Design review of a minibinder against bacterial purine nucleoside phosphorylase

Target sequence, which may be one domain of the enzyme: MRSGCQAQFTNQIQPRHPSTRPSPLHSPSLYSQRVAPVLQIAALNDHALIHGFSTMELGSVGLTHAKNPEAVRDARRRFAAALNLDPDTLTVAGAVHGEQVARVDEPTDSIEGVDALITDRPGIALFATYADCYPIVLWDPKHRAAGLVHAGWRGTEAHVATAALAEMAKQFGTKPEDVKAGIGPGICGNCYEVGADVAERFDQTFVKHSTGDRYQLDLAAANTAQLNAAGVRDVFNLDLCTKETEALPSHRRDHDGRRFGAIVALR

Starting binder, 77 residues: VDFDDFSSFSARELLEVLSDPELKEKFKEFLKERGFDVEKLKVSQTDDYVVVTVERPTKDGEDYPIALVFKVKRRRR

A model of the two together, with the target as the first chain:
Amino acid sequence: MRSGCQAQFTNQIQPRHPSTRPSPLHSPSLYSQRVAPVLQIAALNDHALIHGFSTMELGSVGLTHAKNPEAVRDARRRFAAALNLDPDTLTVAGAVHGEQVARVDEPTDSIEGVDALITDRPGIALFATYADCYPIVLWDPKHRAAGLVHAGWRGTEAHVATAALAEMAKQFGTKPEDVKAGIGPGICGNCYEVGADVAERFDQTFVKHSTGDRYQLDLAAANTAQLNAAGVRDVFNLDLCTKETEALPSHRRDHDGRRFGAIVALR
Amino acid sequence: VDFDDFSSFSARELLEVLSDPELKEKFKEFLKERGFDVEKLKVSQTDDYVVVTVERPTKDGEDYPIALVFKVKRRRR
């Protein structure tokens, strides 16, 4: 009889979330709201490459339908500052869940209709926003070239990460075997439930049946396999689930429009 | 263990470094050489990760904690 109000609140506070989480980074200290404002894949750290993923310690970096756009702009400025970058150099991918790639040669506010940005120029901070879709960093140390990819299930089916590699090869001479790729936070296969119409588009190795007509889809594994098939040997997957990590926005969990960001820049 | 760059070692190698005081000091010097402030260095470990939290001094005078994530690779015998 008690707890009618608590039952009404249960959808936001799932009973098994903290006790049944599979994520490798769900230690008590990393699970709390006091995580670092910026995360990096350690294996990608390089004197010539700047990369990072923001957390809610900085606040949302998503401008679409933001109740307080100035707070979002401030979060973006602080994200750039944390990486010692000029916030005026941010170039935003206007992602549409496709496979279009843009080369960036000078800072531009935004480029619409693209799900990947590439550059070989310093003074440009490639930027995109995420909540469950995967940020993928592509680093070519031989040509001092880099890419930032936005990969949801549609972009993954369309091979957006491979399209970005192909454009880096065309534009910069990049060879996939020299690339170091990093897969940042995104919704993990244990949390990403999809219908049969989506699941059937992927190799069975990336899909697990759940119940009824629902399946679990592992986009990180699918993108890793695509990068490996394209010749990238060094794929460093953060394996940090957005849905299971309170400090990261998740569309599937929150439905509130908040976003984290990814930055890629060259020194 | 060779401290050439971050891609030179795994999280397992880092666990060995952190357990040896002399190697740990070399790791701190490796971080300092790359512009990190190790005064507030924090280490946490899960079965699959070692996370090193350090600060990077910035031009605006703020210190921002950055979490460096090292994934532990399982070894087969």

The site centres on the target strand from Val38 to Ile41. The binder's third strand pairs with it through backbone hydrogen bonds from Ala67 and Val69 to target Val38, Gln40 and Ala42. Around this pairing, binder Phe6 meets target Ala42 and Asn45, the binder loop from Pro57 to Tyr64 lies against target Ala81, Ala82 and Asn84, and binder Tyr49 and Lys71 reach the target loop at Leu238 and Asp239.

All structures and outcomes here are computed predictions, with no laboratory measurement behind them. Each round mutates the reference, meaning the best binder so far.

Round 1. With Y49I/T58L/Y64F/P65M, predicted affinity falls sharply. In the reference, binder Tyr49 hydrogen-bonds to the backbone of target Leu238 and Asp239, while binder Thr58, Tyr64 and Pro65 rest on target Asn84, Ala81/Ala82 and Pro37 respectively. The mutations remove hydroxyls and a rigid proline, but the variant cannot be placed reliably, so no single cause emerges. The starting design remains the reference.

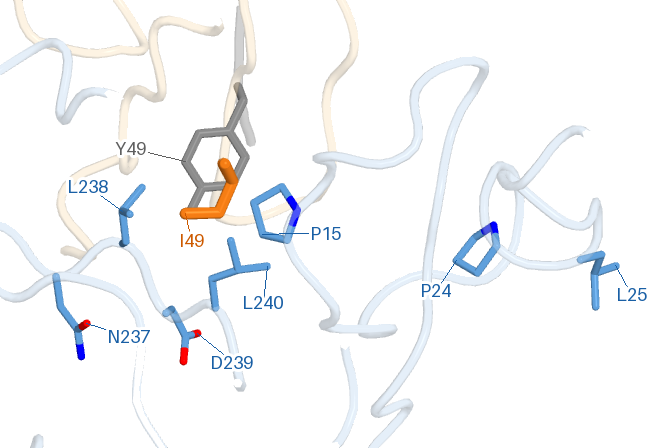
Y49I, with the old side chain in gray, the new one in orange, and target residues including Leu238, Asp239 and Leu240 in blue. Each close-up shows one of several predicted models, with close polar atoms joined by dashes; the description keeps to bonds found in a majority of the models.

Round 2. R34V/I66V is expected to be a much weaker binder and is dropped. Binder Arg34 originally leans on target His47, and binder Ile66 on target Gln40. Valine shortens both side chains and is a poor helix former at position 34. Either effect could matter, but there is no dependable pose to check.

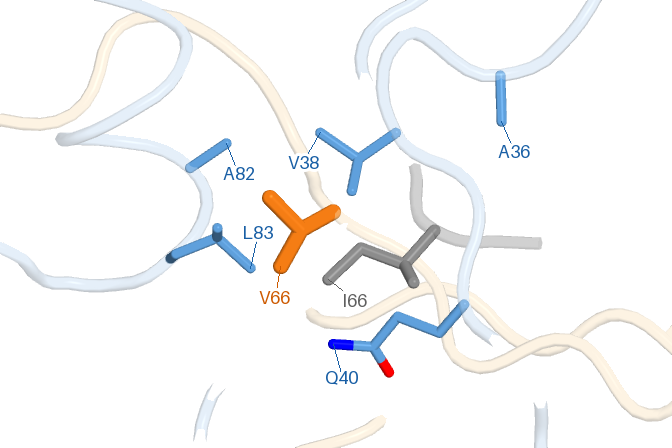
I66V laid onto the reference pose, near target Val38, Gln40 and Leu83.

Round 3. Predicted affinity drops steeply for F6L/K59S/I66F/L68F, which is also set aside. Binder Ile66 and Leu68 both contact target Gln40 in the reference, so two phenyl rings might crowd that face of the strand. The variant has no trustworthy placement, however, and also alters binder Phe6, beside target Ala42, and binder Lys59, whose backbone bonds to target Asn84.

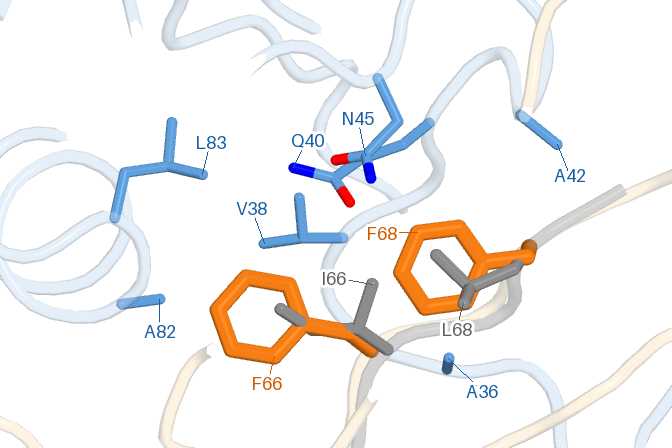
I66F and L68F with target Val38, Gln40, Ala42 and Asn45.

Round 4. Y64Q/K71H lowers predicted affinity, and the reference stands. Binder Gln64 keeps the tyrosine's contact with target Ala82 but loses Ala81. Binder His71 trades a salt bridge with target Asp239 for a hydrogen bond to the backbone of target Asn237. The pose shifts, and binder Tyr49 stops packing against target Leu238. Reduced nonpolar contact is one plausible cost.

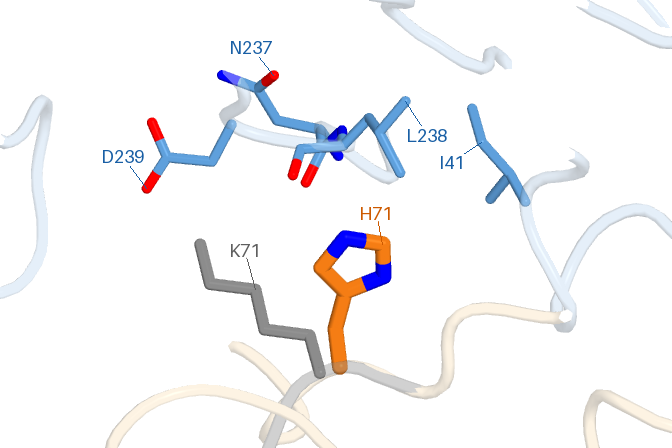
K71H beside target Asn237, Leu238 and Asp239.

Round 5. With E13I/V69I, predicted affinity rises, and this design becomes the reference. Binder Ile69 retains the backbone bonds to target Gln40 and Ala42 and the contact with Leu238, and now also reaches target Leu39. Its extra carbon probably fills space between the leucines. Binder position 13 has no lasting target contact before or after, though its contribution is not isolated. The pose adjusts, releasing binder Ser7, Val51 and Lys59 from their interactions with target Lys180, Leu30 and Asn84.

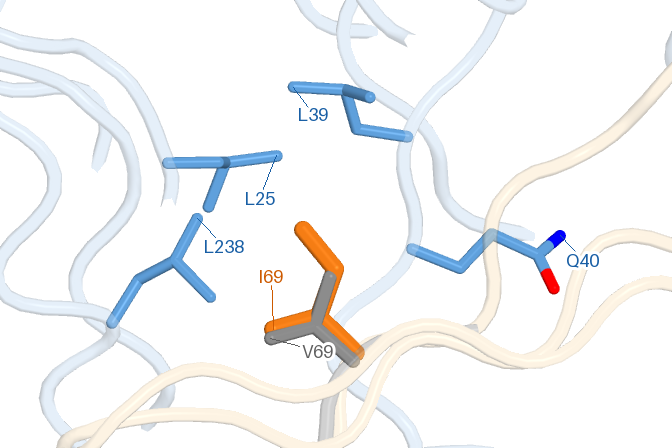
V69I among target Leu25, Leu39, Gln40 and Leu238.

Round 6. D48E/I66M is expected to bind more weakly and is not kept. Binder Glu48 grazes target Arg2 and Asp239, where aspartate had no steady partner, and binder Met66 adds target Val38 to its contact with Gln40. The added contacts do not explain the decline. Methionine's flexibility or the approach of two acids might.

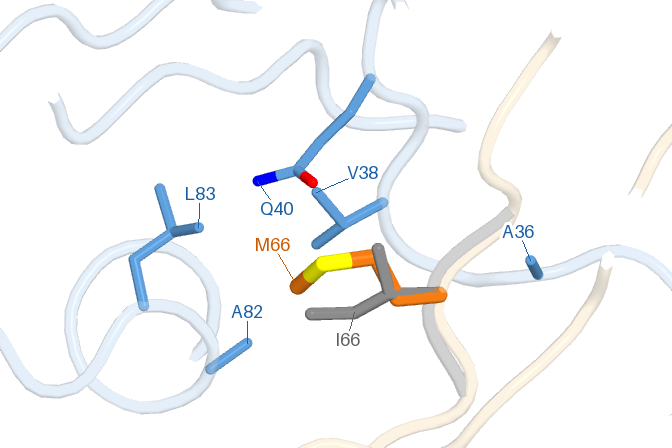
I66M near target Val38, Gln40, Ala82 and Leu83.

Round 7. Predicted affinity falls with F6Y/F36S, leaving the reference unchanged. Binder Tyr6 touches target Ala42 and Ala43 as well as Asn45, while binder Ser36 loses a faint contact with target Gln40. The pose moves, separating binder Arg56 from the like-charged target Arg267. Little here looks harmful, so the cost may lie in removing Phe36 from the binder's own packing.

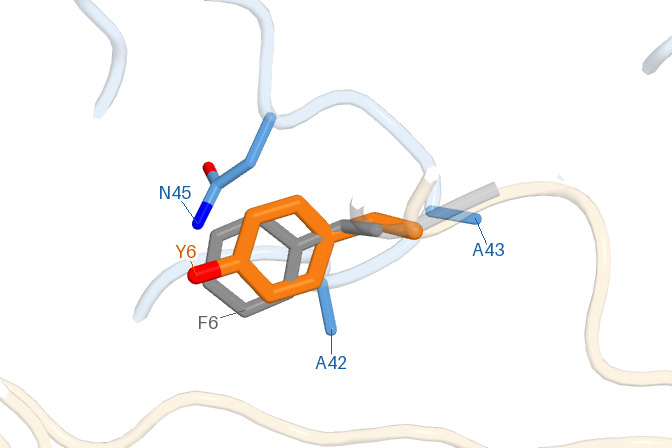
F6Y with target Ala42, Ala43 and Asn45.

Round 8. S7L/Y64D is predicted to be a far weaker binder and is discarded. Binder Ser7 only brushes target Lys180 in the reference, whereas binder Tyr64 covers target Pro37, Ala81 and Ala82. A short, charged aspartate would suit that nonpolar patch poorly, although the variant gives no reliable structure to confirm this.

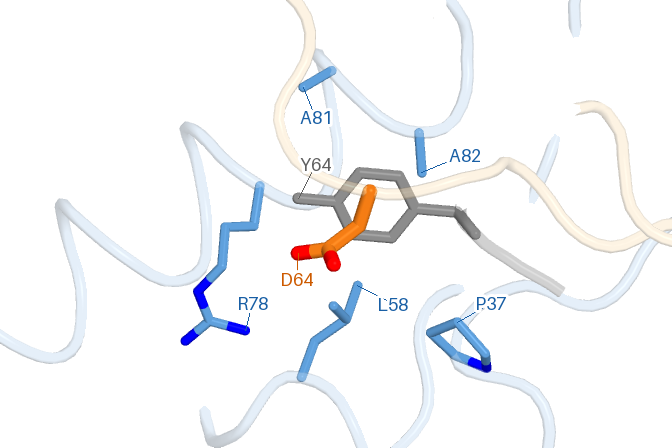
Y64D laid onto the reference pose, near target Pro37, Arg78, Ala81 and Ala82.

Round 9. For R56V/I66Y, the fall in predicted affinity is large, and the reference holds. Replacing binder Arg56 should relieve repulsion from target Arg267, yet the binder's position becomes uncertain. As in round 3, an aromatic ring replaces binder Ile66 beside target Gln40, suggesting that a branched aliphatic residue fits this strand better.

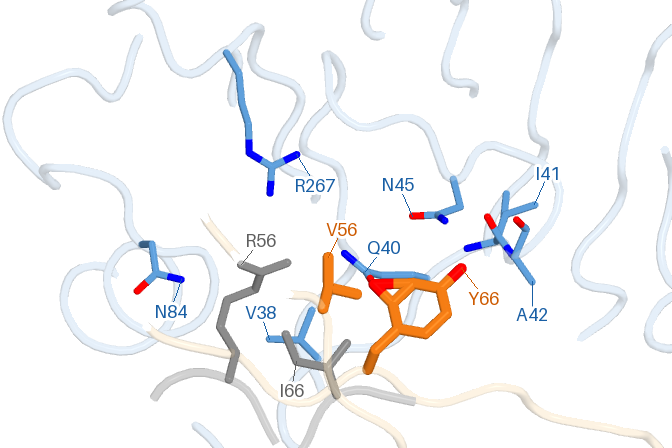
I66Y and R56V with target Val38, Gln40, Asn84 and Arg267.

Round 10. F6Q/D47I sharply reduces predicted affinity and is not carried forward. In a shifted pose, binder Gln6 sits against target Ala43, whereas phenylalanine met Asn45. Binder Ile47 loses the aspartate's glancing contact with target Gln8. Losing the ring and putting a hydrophobic residue in a loop are both possible costs.

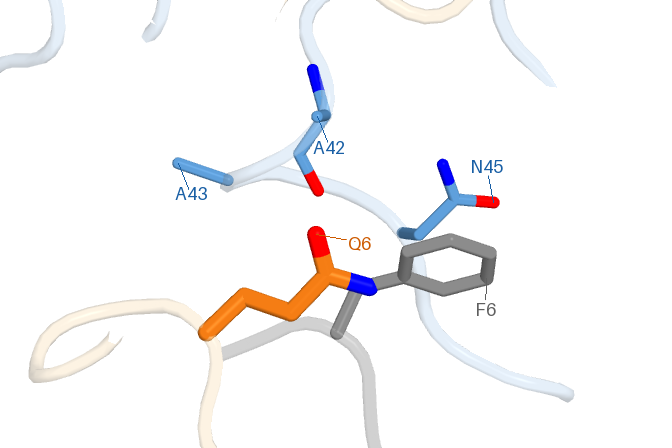
F6Q beside target Ala42, Ala43 and Asn45.

Round 11. Y49I/V51D is expected to bind far more weakly, so the reference stays. There, binder Tyr49 bonds to the target backbone from Leu238 to Leu240, and binder Val51 lightly touches target Tyr31. No convincing complex emerges for the variant. Aspartate is a poor strand former and may unsettle the binder's second strand, so the loss cannot be assigned to position 49.

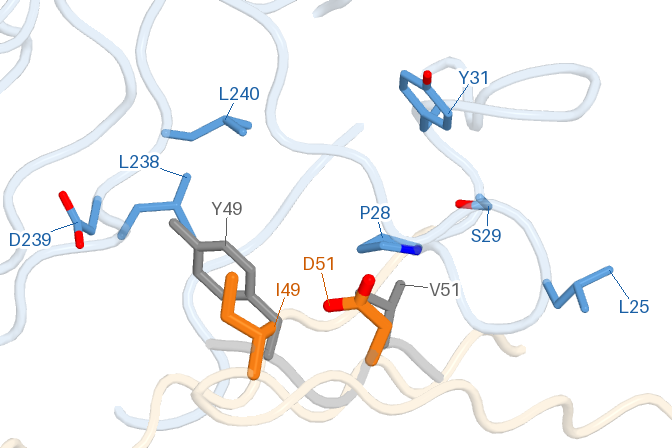
Y49I and V51D with target Tyr31, Leu238, Asp239 and Leu240.

Round 12. Predicted affinity plunges with F6D/Y64R, and neither mutation is retained. Charged side chains replace the binder rings that rest on target Asn45 and on the patch of Pro37, Ala81 and Ala82. The resulting binding mode is unresolved, but the outcome agrees with a preference for the original aromatics.

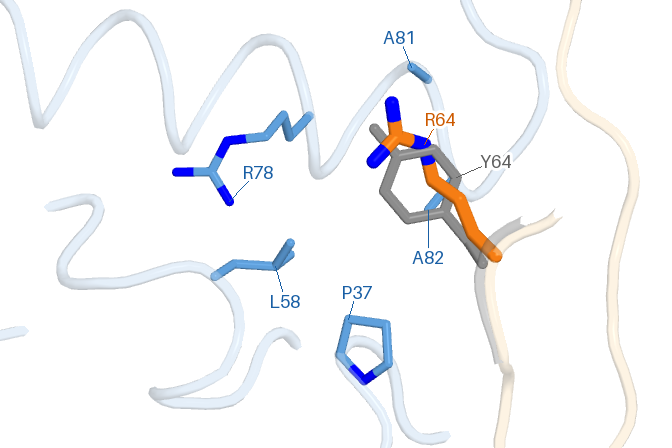
Y64R near target Pro37, Arg78, Ala81 and Ala82.

Round 13. D48N/K71P is expected to be a stronger binder and takes over as the reference. Binder Asn48 gains a contact with target Gln6. Binder Pro71 gives up the salt bridge to target Asp239 and only skims Asn237 and Leu238, so that bridge appears dispensable. As the pose shifts, binder Thr58 meets target Ala82, and binder Lys59 regains its backbone bond to target Asn84. The gain may reflect this reseating or the removal of negative charge near target Asp239.

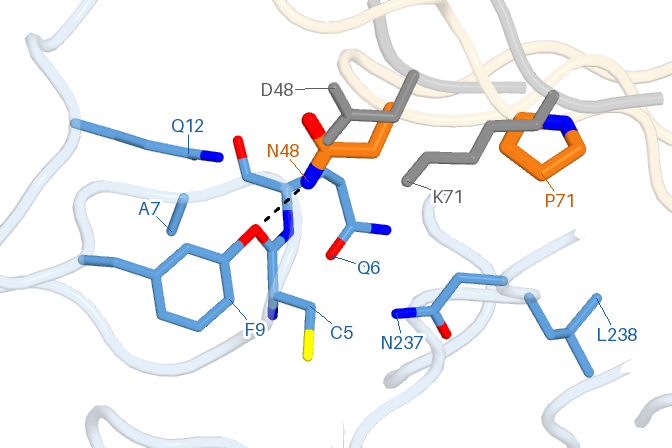
D48N and K71P with target Gln6, Phe9, Asn237 and Leu238.

Round 14. Y49Q/I66Y/A67E/R74W brings a large drop in predicted affinity and is rejected. Binder Tyr66 adds contacts with target Leu83 and the Ala82 backbone, and binder Glu67 reaches target Ala36 and Leu39 with the strand pairing intact. Binder Gln49 replaces the tyrosine's broad contact with a bond to the target Leu238 backbone. Binder Trp74 swaps a salt bridge with target Asp239 for packing against Ala43 and Phe236. The pose shifts, and binder Tyr64 leaves target Ala81. Strand crowding or a charge beside target Leu39 may outweigh the new contacts.

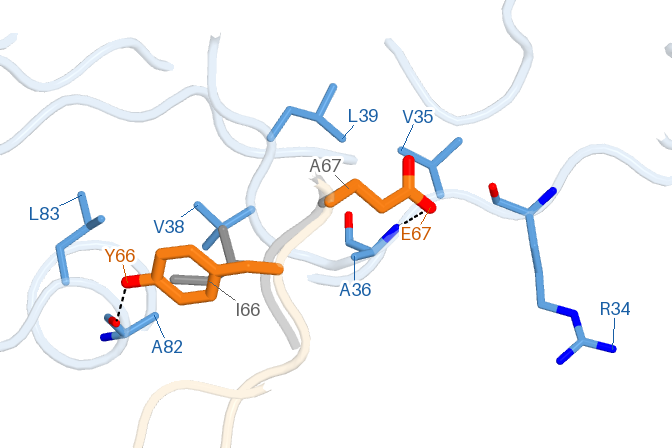
A67E and I66Y among target Ala36, Val38, Leu39, Ala82 and Leu83.

Round 15. A much weaker binder is predicted for R56F/F70N, which is dropped. Binder Phe70 normally lies against target Ala42, and asparagine offers less nonpolar surface and less strand propensity. That may outweigh any relief of repulsion between binder Arg56 and target Arg267, but the modelled placement is too uncertain to tell.

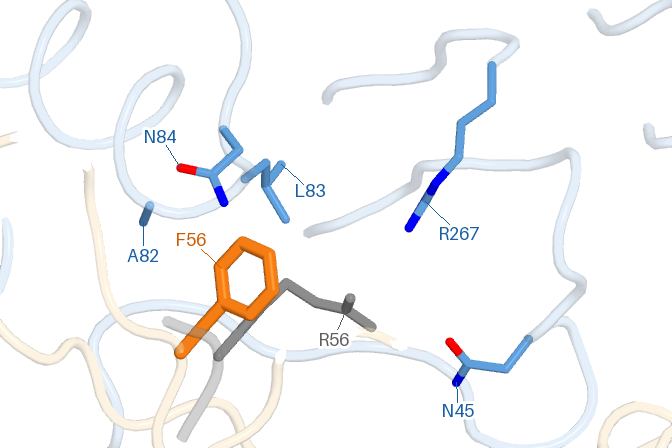
R56F near target Leu83, Asn84 and Arg267.

Round 16. With F6I/D47E/P65Q/I69T, predicted affinity falls steeply, and the reference is unchanged. Threonine puts a hydroxyl where binder Ile69 meets target Leu39 and Leu238. The binder also loses the Phe6 ring at target Ala42, Ala43 and Asn45 and the Pro65 ring at target Pro37, while its Asp47 had only grazed target Pro15. Without a credible pose, these effects remain conjecture.

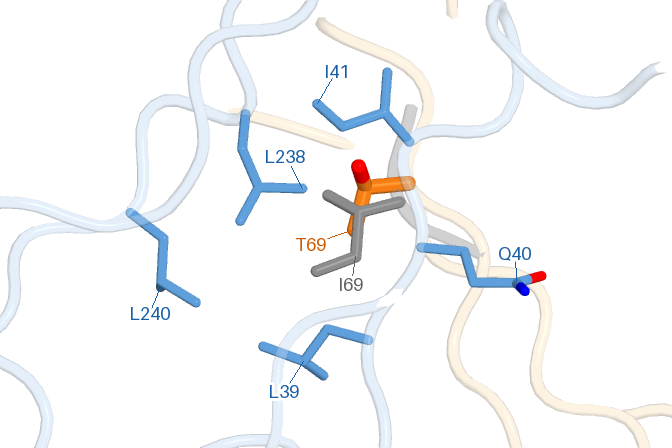
I69T with target Leu39, Ile41, Leu238 and Leu240.

Round 17. S10D/Q45E/Y49A/V72Y raises predicted affinity and becomes the reference. Binder Ala49 surrenders all of the tyrosine's contacts with target Leu238 to Leu240, so they are not essential. The pose shifts: binder position 45 exchanges faint contacts with target Leu25 and Ser27 for a backbone hydrogen bond to target Thr10, and binder Asn48 settles against target Asp239. Binder positions 10 and 72 still lack steady target contact. The smaller residue at 49 may permit this rearrangement, but no mutation is tested alone.

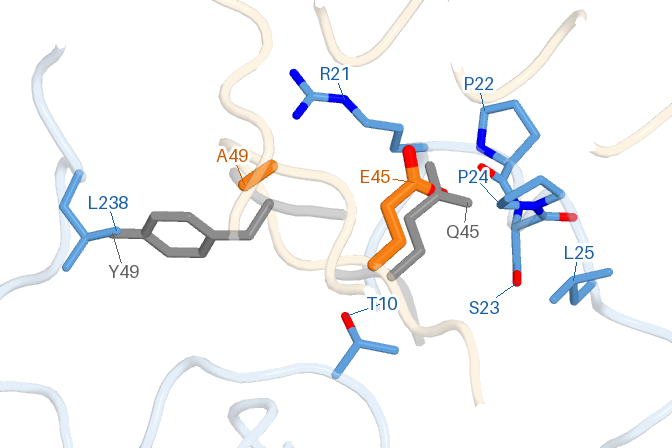
Y49A and Q45E with target Thr10, Arg21, Leu25 and Leu238.

The best design overall comes from round 17 and carries S10D/E13I/Q45E/D48N/Y49A/V69I/K71P/V72Y. It is expected to be a far stronger binder than the start, and its interface is modelled with confidence.

Final sequence: VDFDDFSSFDARILLEVLSDPELKEKFKEFLKERGFDVEKLKVSETDNAVVVTVERPTKDGEDYPIALIFPYKRRRR

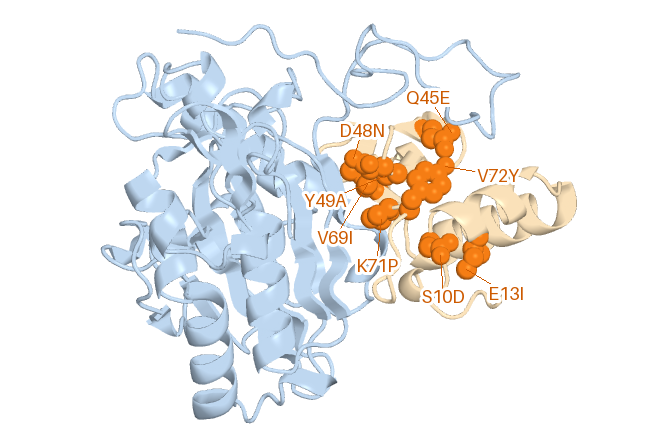
The whole final complex, with the target in pale blue, the binder in pale orange and side chains that differ from the start as orange spheres.

The predictions favor a binder strand paired with target Val38, Gln40 and Ala42 through the backbone of binder positions 67 and 69. On that strand they favor a small alanine at 67, isoleucine at 69 against target Leu39 and Leu238, and isoleucine at 66 over target Val38 and Gln40. Binder Pro65, Leu68 and Phe70 extend the nonpolar contact. Two binder aromatics flank it: Phe6 at target Ala42, Ala43 and Asn45, and Tyr64 at target Ala82.

At the edges, the favored design relies largely on hydrogen bonds involving backbone, from binder Pro57 and Lys59 to target Asn84 and from binder Ser44 and Glu45 to target Thr10. It places a neutral Asn48 against target Asp239 and needs neither its original Tyr49 nor Lys71. Binder Arg56 remains near target Arg267, and no benefit from replacing it is established.

Because mutations always come in groups, these preferences are inferences. Within that limit, the predictions argue against replacing binder Phe6 or Tyr64, especially with charged residues, against aromatic bulk at binder position 66, and against polar side chains at 67, 69 and 70. Extra contacts alone are a poor guide to predicted affinity on this target.